Engineer: The target is the ribonuclease P protein component from a Flavobacteriaceae bacterium: MSVILSSNNKLKSAKTIDLLFSKGKYLKVPGFSLVYLKQQKKNPCGLCVGFSVGKKNQALAVNRNKTKRLMRESFRLCSGAVLNSKKTYYNLMFLCLESNPPSFSVVSDKIKSLLLSFAEAIKND
The starting nanobody, numbered sequentially along its chain, is: QVQLVESGGGLVQAGGSLRLSCTASGRTSSIFLMAWFRQAPGKEREFLATVSLEDDSTYYMDSVKGRFTISRDKGKNTVYLQMDSLKPEDTAVYYCTASDEDNEDGEYWGQGTQVTVSS
Where does it sit?

Analyst: On a largely helical surface. The target's K10, R69, R76 and K112 meet acidic binder residues, while its L77 and F104 meet mostly nonpolar ones. All structures and binding outcomes here are computed, not measured.

Engineer: The starting design is the current lead. Does S30->G in CDR1 cost any binding?

Analyst: No, predicted binding holds. Neither residue makes steady contact with the target, and the lead keeps serine.

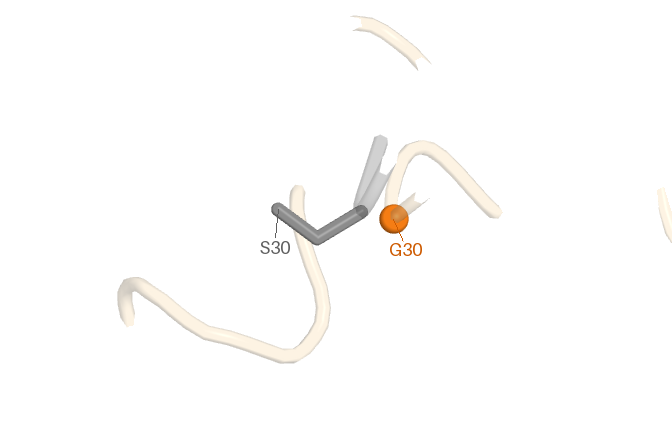
S30->G, with no target residue near enough to draw; close-ups show old side chains gray, new ones orange and target residues blue. Here and below, any dashes link polar atoms that lie close in one sampled model; the text follows the consensus of the predictions, so the two can differ.

Engineer: Does F32->D undermine what the current lead does well?

Analyst: Yes, predicted binding weakens. The ring lies against the target's R69 and E73. Aspartate bridges to R69 instead, but the binder's E54 and E101 lose their own bridges to it, suggesting the acids compete for one arginine.

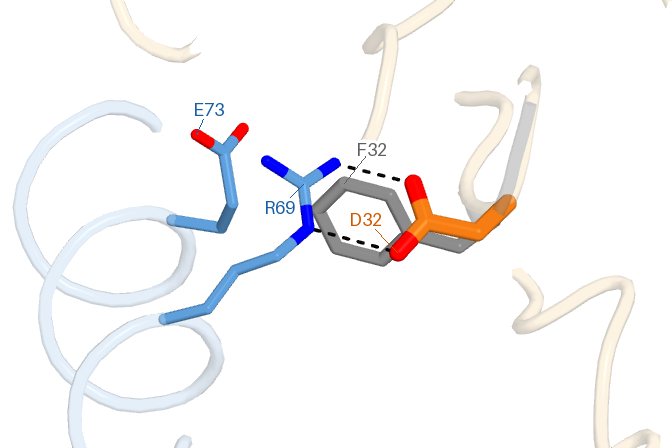
F32->D beside target R69 and E73.

Engineer: What is the expected effect of L33->F, also in CDR1?

Analyst: It is expected to diminish binding. The ring keeps leucine's contacts with target E73 and F104 and adds L70. However, binder F32 leaves E73, and binder S57 loses its hydrogen bond to the target's S105 backbone. The bulk may displace its neighbors.

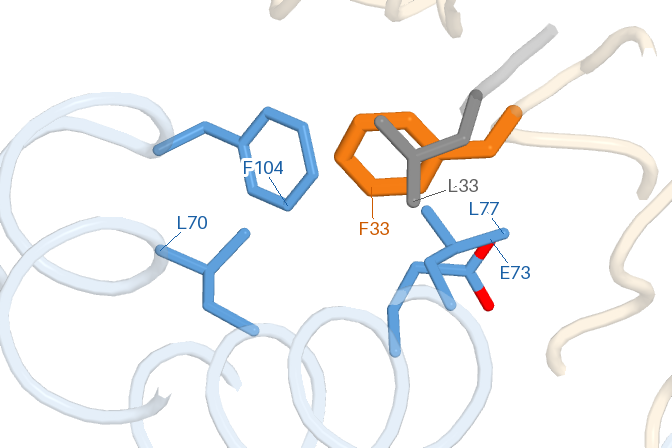
L33->F among target L70, E73, L77 and F104.

Engineer: Does L33->M give better affinity than the current lead?

Analyst: No, poorer predicted affinity. Methionine touches the same residues as leucine, but binder S52 leaves target F104 and the S57 hydrogen bond goes again. A longer side chain seems to fit badly here.

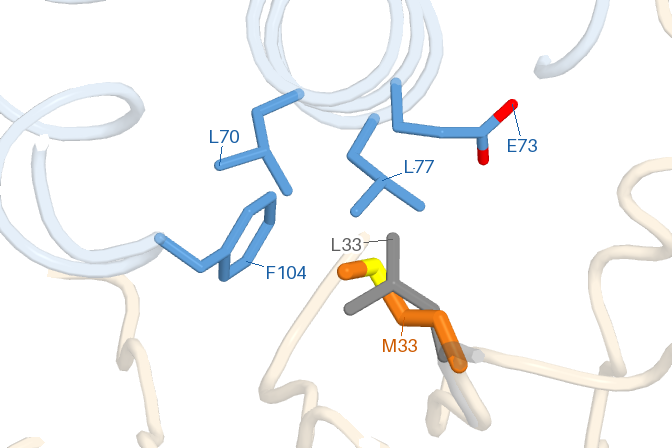
L33->M among target L70, E73, L77 and F104.

Engineer: Tell me what E54->Q in CDR2 does to affinity.

Analyst: It lowers predicted affinity. Glutamate forms a salt bridge with target R69, whereas neutral glutamine only grazes K66 and R69. Their shapes are similar, so the charge probably matters.

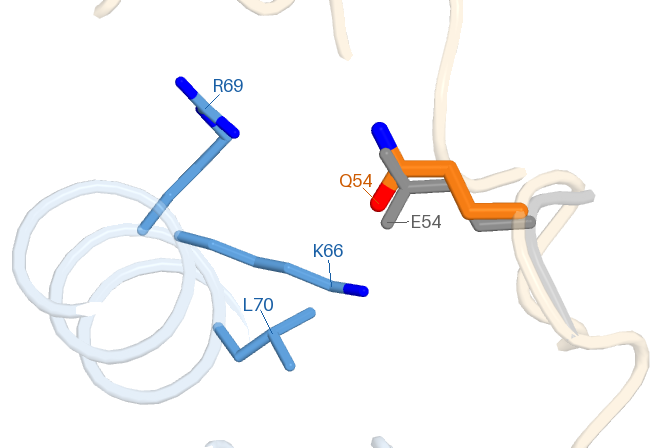
E54->Q near target K66, R69 and L70.

Engineer: Give a verdict on S57->F: tighter, looser or the same?

Analyst: Much looser, as modelled. This CDR2 serine hydrogen-bonds to the target's S105 backbone. With phenylalanine, no reliable complex emerges, so there are no new contacts to read. Losing the hydroxyl and crowding the backbone are both plausible causes.

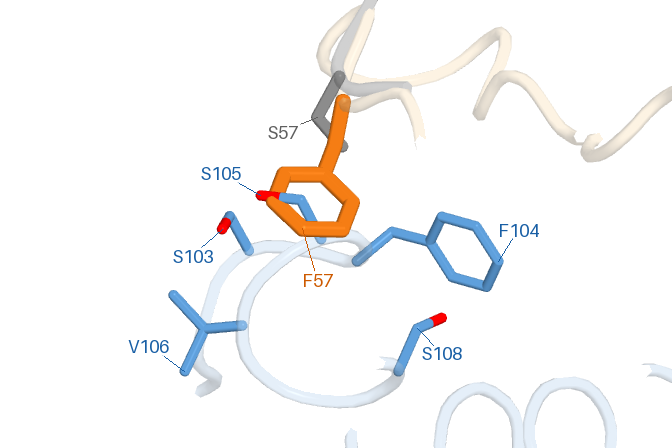
S57->F laid onto the earlier design's pose, near target S103 to V106 and S108.

Engineer: Does Y59->R in CDR2 cost us anything?

Analyst: Yes, some predicted binding is lost. Tyrosine rests across target S108, D109 and K112. Arginine keeps S108 and bridges to D109, but puts positive charge beside K112, and the S57 hydrogen bond disappears. Those penalties apparently outweigh the bridge.

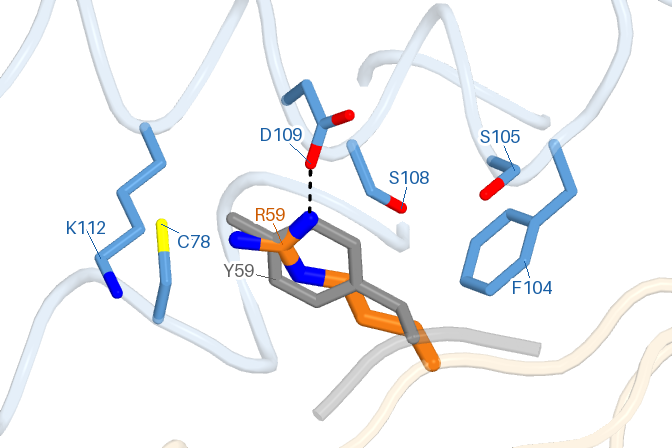
Y59->R near target S108, D109 and K112.

Engineer: Does S52->G undermine the current lead?

Analyst: Yes, predicted binding drops sharply. Serine sits against target F104, and the glycine variant cannot be placed with confidence. One small contact hardly explains that; glycine may also loosen CDR2.

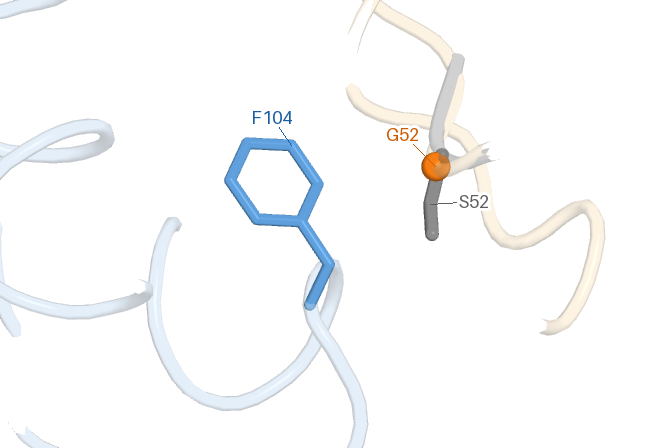
S52->G beside target F104.

Engineer: What should I expect from D105->S in CDR3?

Analyst: Essentially no effect on predicted binding. Serine gives up the salt bridge to target K10, and binder E104 stops resting on R72. E104 also pairs with K10, which may make that bridge dispensable. The lead stays unchanged.

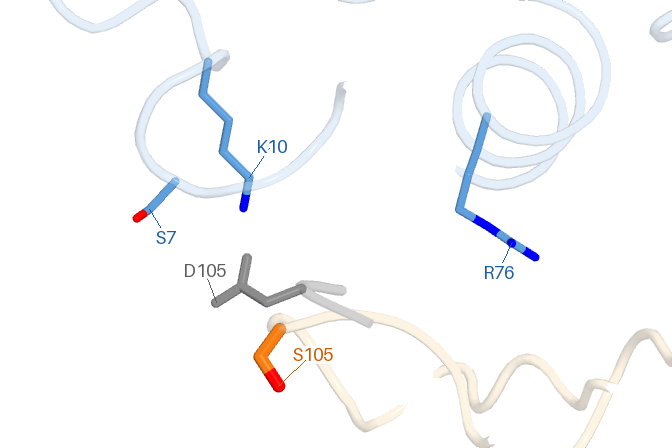
D105->S near target S7, K10 and R76.

Engineer: Does N103->H improve affinity?

Analyst: No, predicted affinity is about equal. Neither CDR3 residue steadily touches the target. Binder E104 again loses its packing on R72 at no evident cost. We still have the starting design as lead.

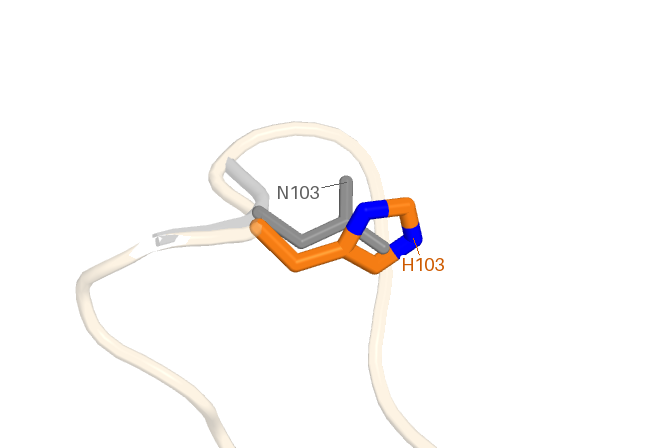
N103->H, with no target residue near enough to draw.

Engineer: What does E101->W in CDR3 do to affinity?

Analyst: It raises predicted affinity, and this becomes the current lead. Glutamate touches and bridges to target R69; tryptophan lies against both K66 and R69. The binder's D100 and N103 gain backbone hydrogen bonds to R69, and its E54 switches from R69 to K66. Binder S52 loses its F104 contact, and E104 its K10 bridge. A broad ring suits long, positively charged side chains, and that plus the new hydrogen bonds probably outweighs the losses.

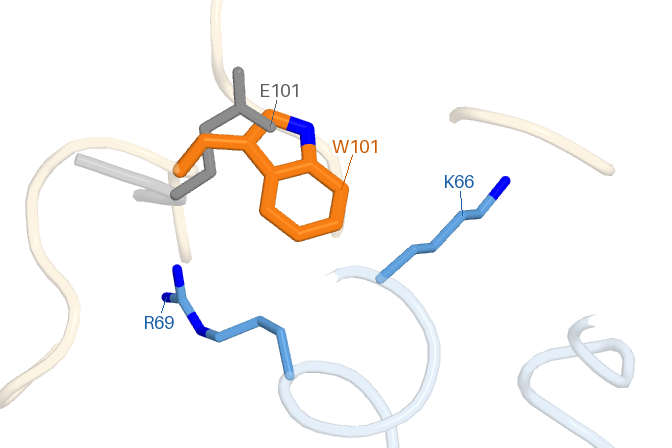
E101->W beside target K66 and R69.

Engineer: On that lead, is E107->L tighter, looser or the same?

Analyst: Tighter, by prediction, so it is carried forward too. This CDR3 position trades a salt bridge with target R76 for packing against it. Binder S99 picks up packing on E73, and E104 regains its K10 bridge. Covering arginine's hydrocarbon stem may be worth more here than pairing with its charge.

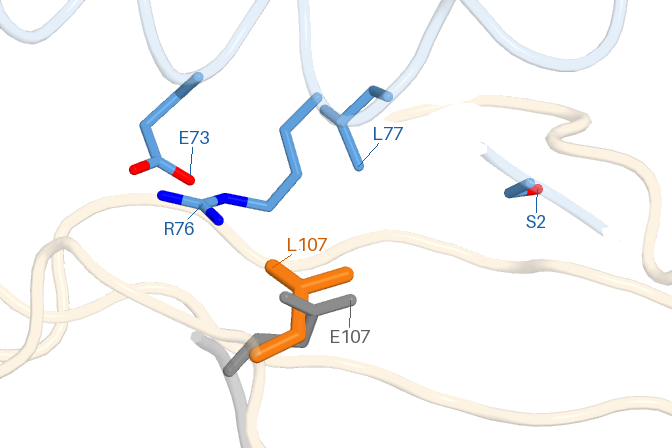
E107->L near target S2, E73, R76 and L77.

Engineer: Does L107->P cost any binding?

Analyst: Yes, the model predicts a loss. Proline hardly reaches R76. The binder also loses S99's packing on E73, D105's bridge to K10 and T58's backbone hydrogen bond to S105. Proline's short reach and constrained backbone could both contribute. Leucine stays.

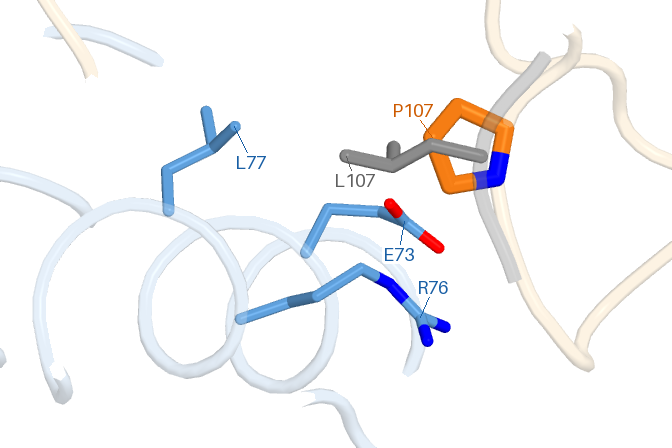
L107->P near target E73, R76 and L77.

Engineer: Does E104->D in CDR3 undermine the current lead?

Analyst: No, it keeps pace in the predictions. In this background both acids bridge to target K10 and R72, rest on R69 and make a backbone hydrogen bond to R76. Either length seems to serve, and the lead keeps glutamate.

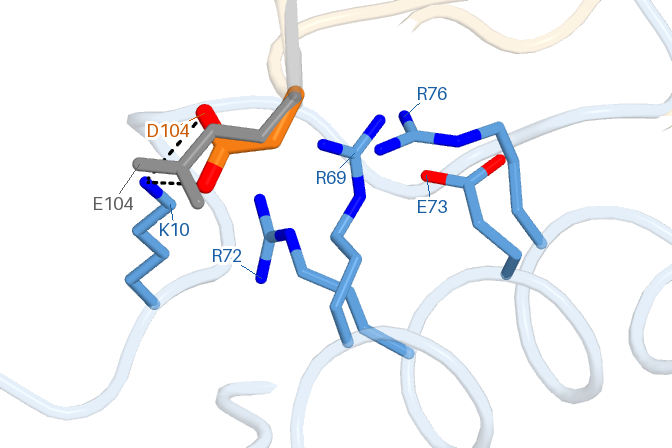
E104->D among target K10, R69, R72, E73 and R76.

Engineer: What is the expected effect of L33->I?

Analyst: It is expected to enhance binding, and it joins the lead. Isoleucine touches target E73 and F104 just as leucine does. Around it, binder A35 reaches L77, S52 returns to F104 and D55 meets S103, though F32 loses a contact with L70. Its compact, branched shape may let neighbors settle closer than phenylalanine or methionine do, although those rounds use the starting design.

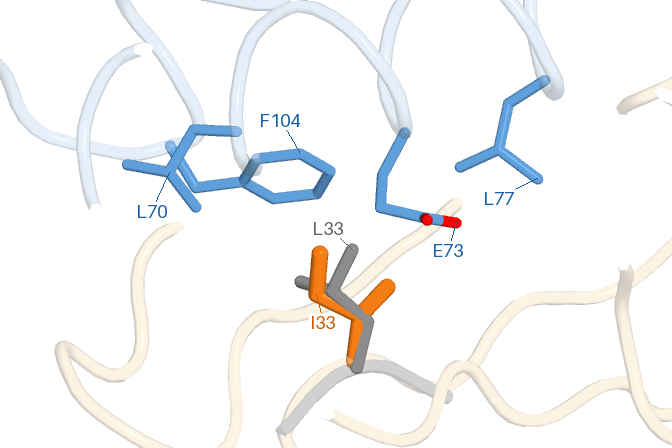
L33->I among target L70, E73, L77 and F104.

Engineer: Which design comes out best overall?

Analyst: L33->I + E101->W + E107->L, with a confidently modelled interface and far better predicted binding than the start. Its sequence is: QVQLVESGGGLVQAGGSLRLSCTASGRTSSIFIMAWFRQAPGKEREFLATVSLEDDSTYYMDSVKGRFTISRDKGKNTVYLQMDSLKPEDTAVYYCTASDWDNEDGLYWGQGTQVTVSS

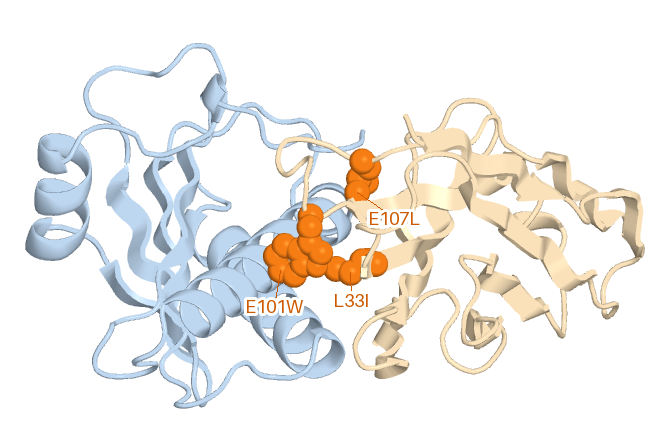
The final complex, with the target pale blue, the binder pale orange and side chains differing from the start as orange spheres.

Engineer: So what does this target want from a binder?

Analyst: The predictions favor nonpolar cover for its basic side chains: binder F32 and W101 on target R69, with W101 also on K66, and L107 on R76. They favor compact I33 against E73 and F104, beside the binder's F37, F47 and T50 on L77, though those three are never varied.

In CDR2, they favor keeping serines at 52 and 57, an acid at 54 and tyrosine at 59. Either acid serves at 104, while positions 30, 103 and 105 tolerate the edits tried.

They argue against longer or bulkier residues at 33, an acid at 32, glycine at 52, a large ring at 57, positive charge at 59 and proline at 107. Even on this basic surface, a salt bridge is not automatically the best contact.